The target is the thiosulfate sulfurtransferase GlpE from Eubacteriales: MSITSLNSNTVKLMIEENQFDLIIDLRTEDNYEKGHLQGAINIPINQIPDKIDFLNSYKDKKILLYCGIGSQSKSACKVLALNGFEYLYSLYKGIKDYKYSLEY

The starting design is an 82-residue minibinder: NEEEEELEEEIVEALFLGLLVIIAMKRGIISEESVKKILSKASKGEKEVAEMVLNLFRKSKSPDEKFDKVLEEAEKMEEKLQ

Folding the sequences together gives this model.
Amino acid sequence: MSITSLNSNTVKLMIEENQFDLIIDLRTEDNYEKGHLQGAINIPINQIPDKIDFLNSYKDKKILLYCGIGSQSKSACKVLALNGFEYLYSLYKGIKDYKYSLEY
Amino acid sequence: NEEEEELEEEIVEALFLGLLVIIAMKRGIISEESVKKILSKASKGEKEVAEMVLNLFRKSKSPDEKFDKVLEEAEKMEEKLQ
Repeated sequence: MSITSLNSNTVKLMIEENQFDLIIDLRTEDNYEKGHLQGAINIPINQIPDKIDFLNSYKDKKILLYCGIGSQSKSACKVLALNGFEYLYSLYKGIKDYKYSLEY
Repeated sequence: NEEEEELEEEIVEALFLGLLVIIAMKRGIISEESVKKILSKASKGEKEVAEMVLNLFRKSKSPDEKFDKVLEEAEKMEEKLQ
């Protein structure tokens, strides 16, 4: 299993190349609706354990998790990694420093 | 400065780690053995903060209310770093 911290440029390129099987925005629904990464779904961090049955189908898939500044996604990656998730990615410094186009 | 900002980010990460561990244990998703593994891989400062959060919940008469309060404070700290 691996946890890899990626900068904004690398995340942007990997999104364009469809390299993530799942992209999770850990922020509040309000923040998600104000702009999120292309293709991201919203699972606020406190709901991650409640969504474990859904997430379990992605244990062997590439998952990007991100939040506002990067702290929440690092924590979520640690918990998921010990639950057998194999390919975890975190956006370094969160969406705060992501300078590319967003979905709404 | 950059070192102080990184320390504050580590504190926020540790708070969310503690909160997430509490939820995951309550849901039966992780065992106490797994919690020890998570914390053994954390930095010393991160481990101390996460253990403090876990201990606060174990001592609380109203653990759900304490959880919400800690979550709110962690989010406030995170907003200051944006």

The site is largely helical. On the target, Ile45, Pro49, Ile52, Ala76, Val79 and Leu82 form a hydrophobic surface, with polar Ser71, Gln72 and Ser75 and a loop bearing Ile69 nearby. Asp50, Lys74, Lys78 and Lys93 supply charge. The binder's first helix makes most of the contacts. All structures and binding outcomes here are computer predictions rather than measurements. Every replacement is in the binder, and each mutant is built from, and compared with, the best design so far.

## Mutant 1

Glu13→Trp, Leu17→His and Lys41→Ile together are predicted to diminish binding sharply. Binder Glu13 had formed a salt bridge with target Lys78, and both it and Leu17 made backbone hydrogen bonds with target Ser75; Lys41 was peripheral. The mutant cannot be placed reliably. Trading an acid for a bulky ring is a plausible cause, though no replacement is isolated.

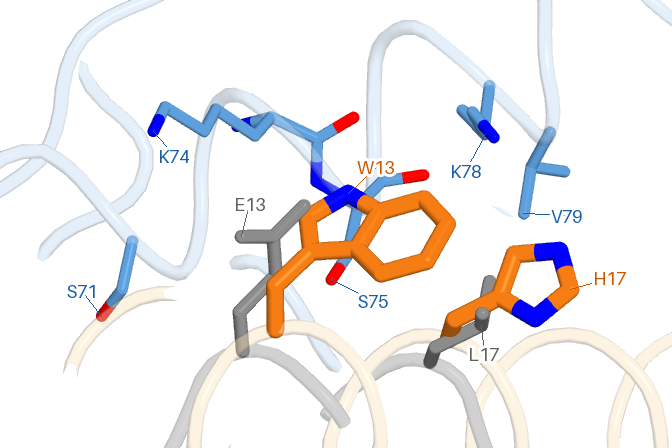
Glu13→Trp and Leu17→His near target Ser71, Lys74, Ser75 and Lys78, with old side chains gray, new ones orange and target residues blue. Throughout, dashed lines are the polar contacts of just the one model drawn; the description keeps to bonds found in a majority of the models.

## Mutant 2

With Leu20→Ala, Lys41→Asn and Leu71→Gln, the modelled interface deteriorates severely, leaving no dependable arrangement. Binder Leu20 had nestled among target Ile45, Pro49, Ala76 and Val79, while the other two residues only grazed the target. Alanine probably leaves that hydrophobic patch unfilled, but the other replacements may contribute.

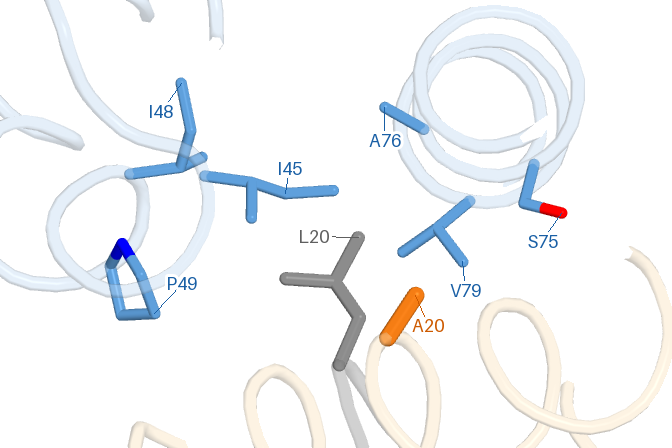
Leu20→Ala among target Ile45, Pro49, Ala76 and Val79.

## Mutant 3

Arg27→Lys, Ile29→Thr and Lys41→Gly are predicted to diminish binding greatly, and the docking becomes uncertain. Binder Arg27 had paired with target Asp50, and Ile29 had rested on target Pro49 and Ile52. Lysine keeps the charge with different geometry, threonine offers less nonpolar surface, and glycine can loosen a helix. Any of these could matter.

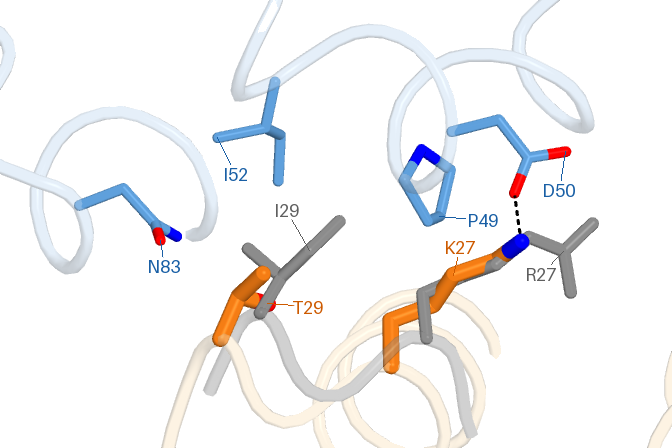
Ile29→Thr and Arg27→Lys beside target Pro49, Asp50 and Ile52.

## Mutant 4

Val12→His alone makes the modelled interface deteriorate drastically. The valine had sat against target Ser71, whereas the mutant has no trustworthy placement. A polar ring may fit poorly in this close aliphatic contact.

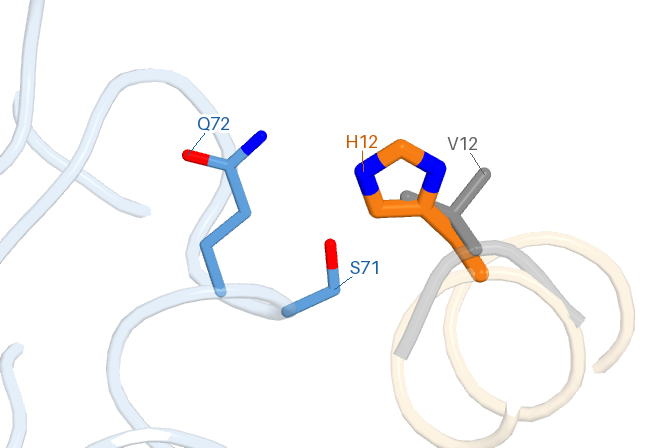
Val12→His next to target Ser71 and Gln72.

## Mutant 5

Ile30→Leu leaves predicted binding about the same. This binder loop residue exchanges a glancing touch on target Asn83 for packing against target Val79. The new contact brings no clear benefit, and isoleucine stays.

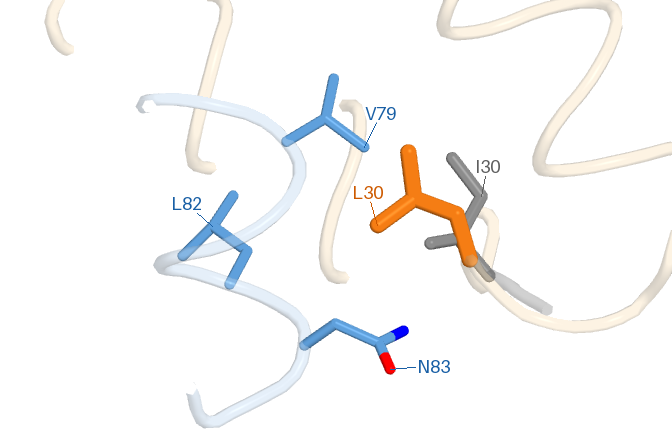
Ile30→Leu near target Val79, Leu82 and Asn83.

## Mutant 6

Combining Leu17→Met, Arg27→Gln and Leu81→Arg is predicted to diminish binding steeply, with no convincing complex. Binder Leu17 had contacted target Ser75. Glutamine cannot keep the salt bridge to target Asp50, and arginine puts a positive charge where Leu81 lay on target Ile69 and made a backbone hydrogen bond with target Lys96. Their separate effects are unknown.

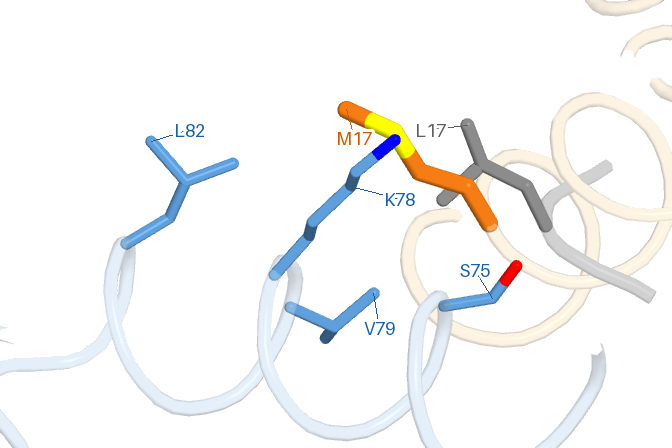
Leu17→Met near target Ser75, Lys78 and Val79.

## Mutant 7

The modelled interface deteriorates badly with Ala24→Leu. The alanine had just brushed target Pro49, and the mutant finds no well-defined orientation. The larger side chain may be hard to accommodate in this particular design, but the contacts do not establish a cause.

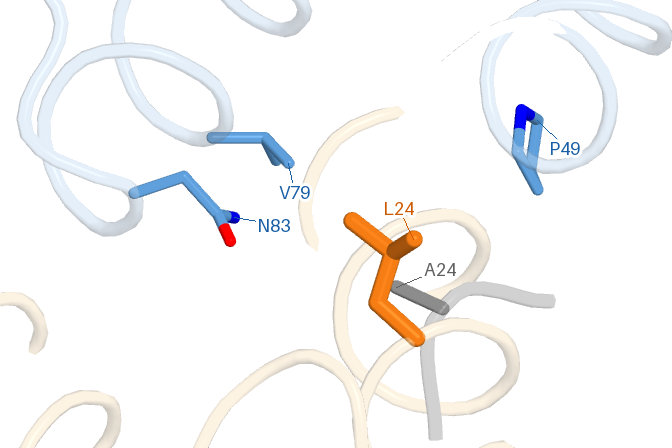
Ala24→Leu facing target Pro49, Val79 and Asn83.

## Mutant 8

Val21→Ile is predicted to boost binding and is carried forward. The valine had only skimmed target Val79, and the isoleucine makes no persistent target contact, so the contacts do not explain the gain. An effect on the binder's own packing is possible.

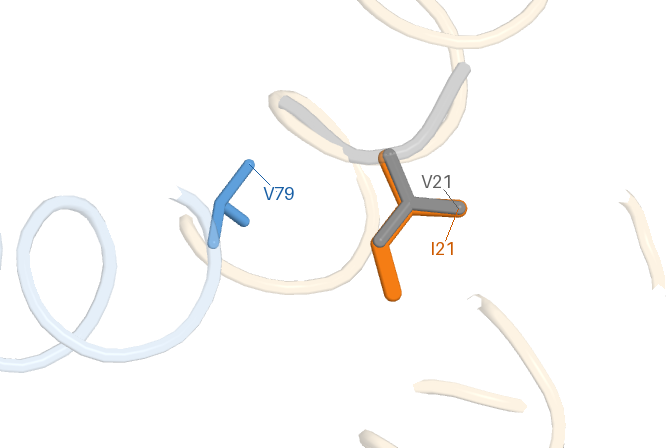
Val21→Ile near target Val79.

## Mutant 9

With Phe16→Tyr, the modelled interface improves, giving a new best design so far. The ring still lies against target Ile45 and Gln72, and the residue now also hydrogen-bonds to Gln72. Tyrosine appears to suit this boundary between nonpolar and polar surface, adding a hydroxyl without sacrificing packing.

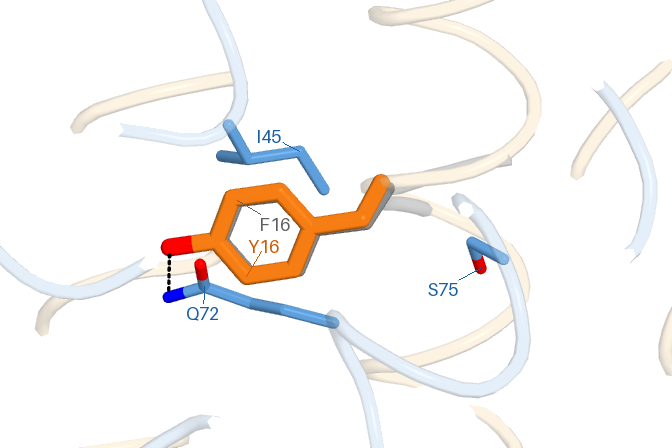
Phe16→Tyr beside target Ile45, Gln72 and Ser75.

## Mutant 10

Tyr16→Gln is predicted to diminish binding heavily, and no reliable complex emerges. Glutamine can form hydrogen bonds but lacks the ring that covered target Ile45 and Gln72. Aromatic packing therefore seems to be the main requirement here, and tyrosine stays.

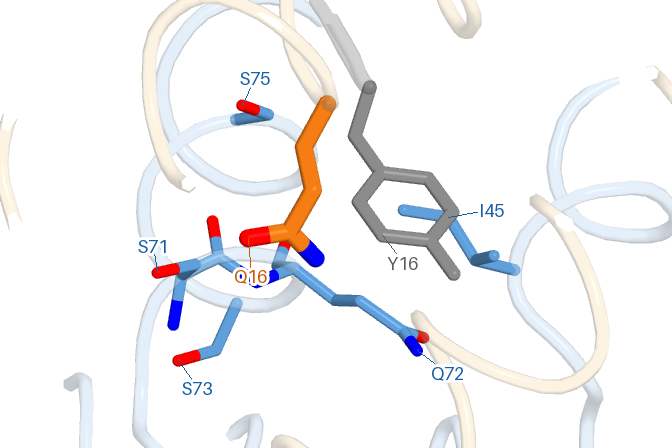
Tyr16→Gln, laid onto the earlier design's pose, near target Ile45, Ser71 and Gln72.

## Mutant 11

Val12→Ile, Ala24→Leu and Glu75→Tyr together are predicted to boost binding, and all three are kept. Binder Ile12 preserves the contact with target Ser71, and Leu24 packs against target Pro49, which alanine scarcely reached. Binder Tyr75 meets target Thr28, whereas the glutamate had no lasting partner.

Neighbouring contacts shift too. Binder Glu13 gains a salt bridge to target Lys74, and Tyr16 reaches target Ser71. Binder Leu20 trades target Ile45 and Pro49 for Ile48, while Leu17 loses its packing on target Lys78. No single replacement can be credited. Because Ala24→Leu was harmful in mutant 7, its effect seems to depend on the rest of the binder, which now differs at positions 12, 16, 21 and 75.

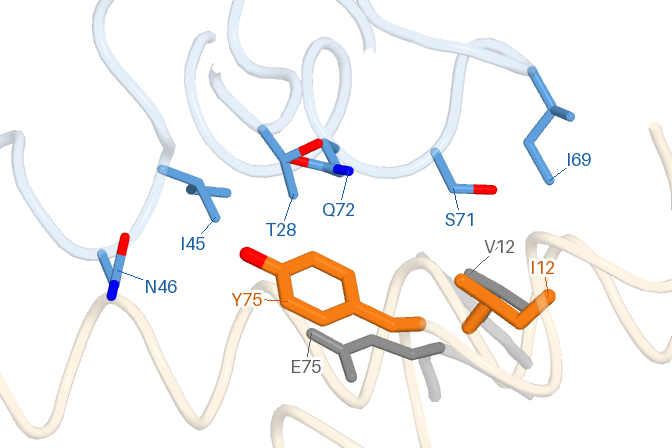
Val12→Ile and Glu75→Tyr with target Thr28, Ile69, Ser71 and Gln72.

## Mutant 12

Ser34→Asp has little effect on predicted binding and is not kept. Unlike the serine, the aspartate touches target Leu82. Binder Lys37 also gains that contact as Lys41 loses it, and Leu24 reaches target Val79. The exchanges around Leu82 may simply offset one another.

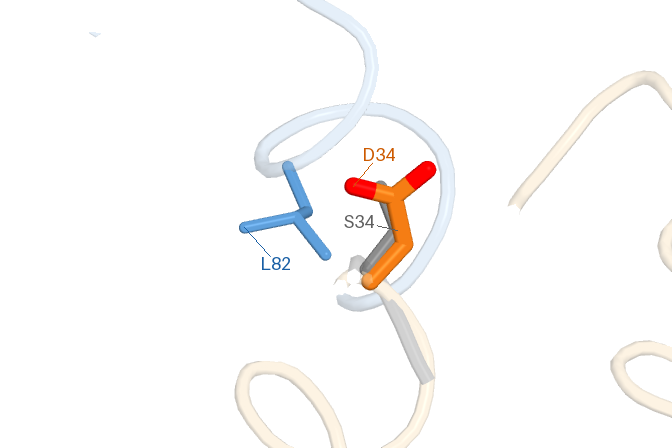
Ser34→Asp beside target Leu82.

## Mutant 13

On making Glu78→His, the modelled interface deteriorates markedly. The binder's glutamate had leaned on target Ile69 and hydrogen-bonded to target Gln72; with histidine, the binder's position is unresolved. A rigid, mostly neutral ring probably cannot reproduce both interactions.

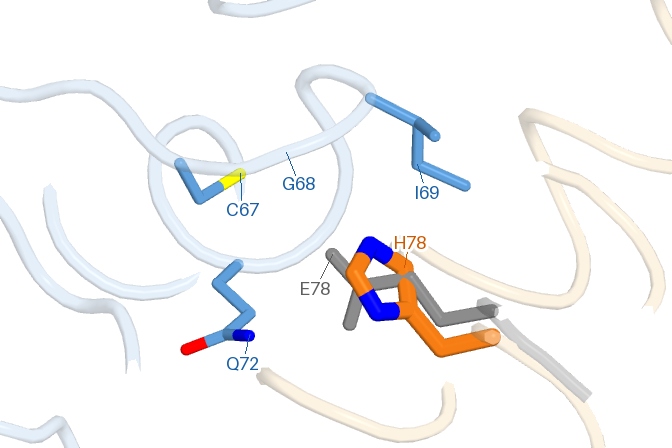
Glu78→His, laid onto the earlier design's pose, near target Gly68, Ile69 and Gln72.

## Mutant 14

Ile30→Leu, Ser34→Asp and Glu48→Lys leave the modelled interface roughly as good as before, and none is kept. As earlier, binder Leu30 reaches target Val79, Asp34 meets target Leu82, and Lys37 takes over from Lys41 on Leu82. Binder position 48 makes no steady contact with either charge. The salt bridge from binder Glu13 to target Lys74 disappears, suggesting that it is dispensable here.

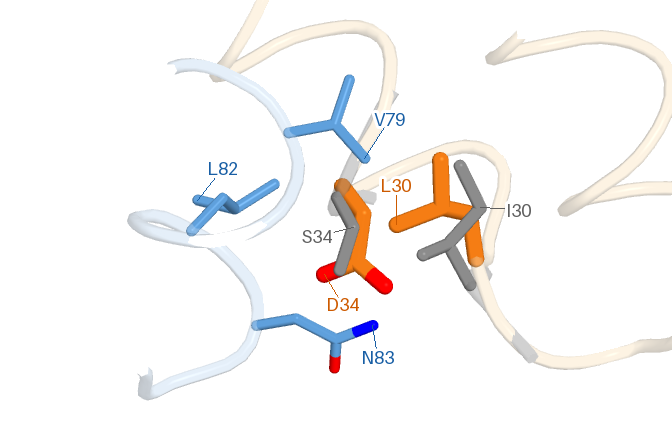
Ile30→Leu and Ser34→Asp near target Val79, Leu82 and Asn83.

## Mutant 15

Glu9→Lys, Glu13→Ala and Leu71→Phe are predicted to diminish binding substantially. Binder Lys9 keeps the backbone hydrogen bond with target Ser71 and touches target Ile69, but the salt bridge to target Lys93 is gone. Binder Ala13 gives up the bridges to target Lys74 and Lys78. Binder Phe71 adds target Ile45 to the existing contact with Asn46.

Elsewhere, binder Glu46 picks up target Lys74, while binder Tyr16, Leu17 and Gln82 each lose a contact. Removing two acids from a lysine-rich surface is the likeliest explanation, although the replacements are not separated.

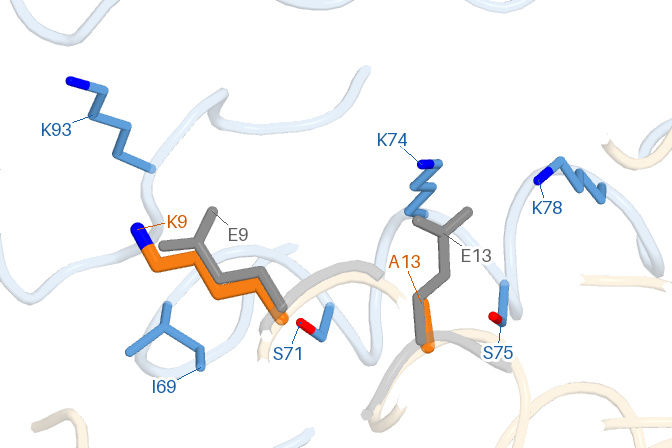
Glu13→Ala and Glu9→Lys near target Ser71, Lys74, Lys78 and Lys93.

## Mutant 16

With Glu9→Lys, Leu20→Arg and Leu24→His, the modelled interface deteriorates profoundly, and no credible docking remains. Binder position 9 loses the charge that paired with target Lys93. Arginine replaces a leucine set among target Ile48, Ala76 and Val79, and histidine replaces one on target Pro49. Both charge repulsion and polar groups on hydrophobic surface could be responsible.

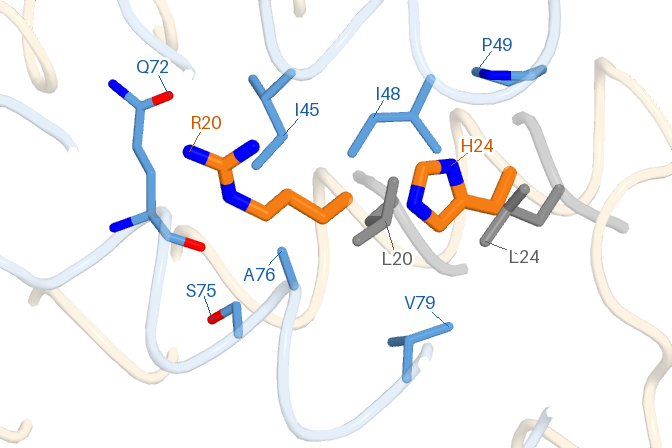
Leu20→Arg and Leu24→His, laid onto the earlier design's pose, near target Ile48, Pro49, Ala76 and Val79.

## What the predictions favor

The best design overall is mutant 11: NEEEEELEEEIIEALYLGLLIIILMKRGIISEESVKKILSKASKGEKEVAEMVLNLFRKSKSPDEKFDKVLEEAYKMEEKLQ

It carries Val12→Ile, Phe16→Tyr, Val21→Ile, Ala24→Leu and Glu75→Tyr. Its interface is modelled with confidence, and its predicted binding is far better than that of the starting design.

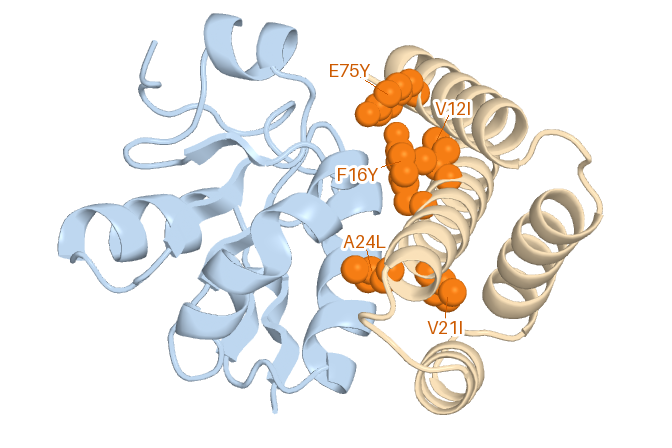
The final complex, with the target pale blue, the binder pale orange and side chains that differ from the start as orange spheres.

Single replacements give the clearest guidance. The predictions favor an aromatic ring at binder position 16, preferably tyrosine, which covers target Ile45 and hydrogen-bonds to target Gln72. They also favor an aliphatic residue over histidine at binder position 12, glutamate over histidine at 78, and isoleucine over valine at 21, the last for unclear reasons.

Combined replacements suggest the rest. The target's hydrophobic surface appears to want binder Leu20 and Ile29, while its charges suit binder Glu9 opposite Lys93, Glu13 opposite Lys74 and Lys78, and Arg27 opposite Asp50. Binder Leu24 and Tyr75 add packing, but are supported only in combination. Binder positions 30, 34 and 48 tolerate the replacements tried, without gain. The predictions advise against removing the ring at binder position 16, shrinking or charging position 20, and taking away the acids that face the target's lysines.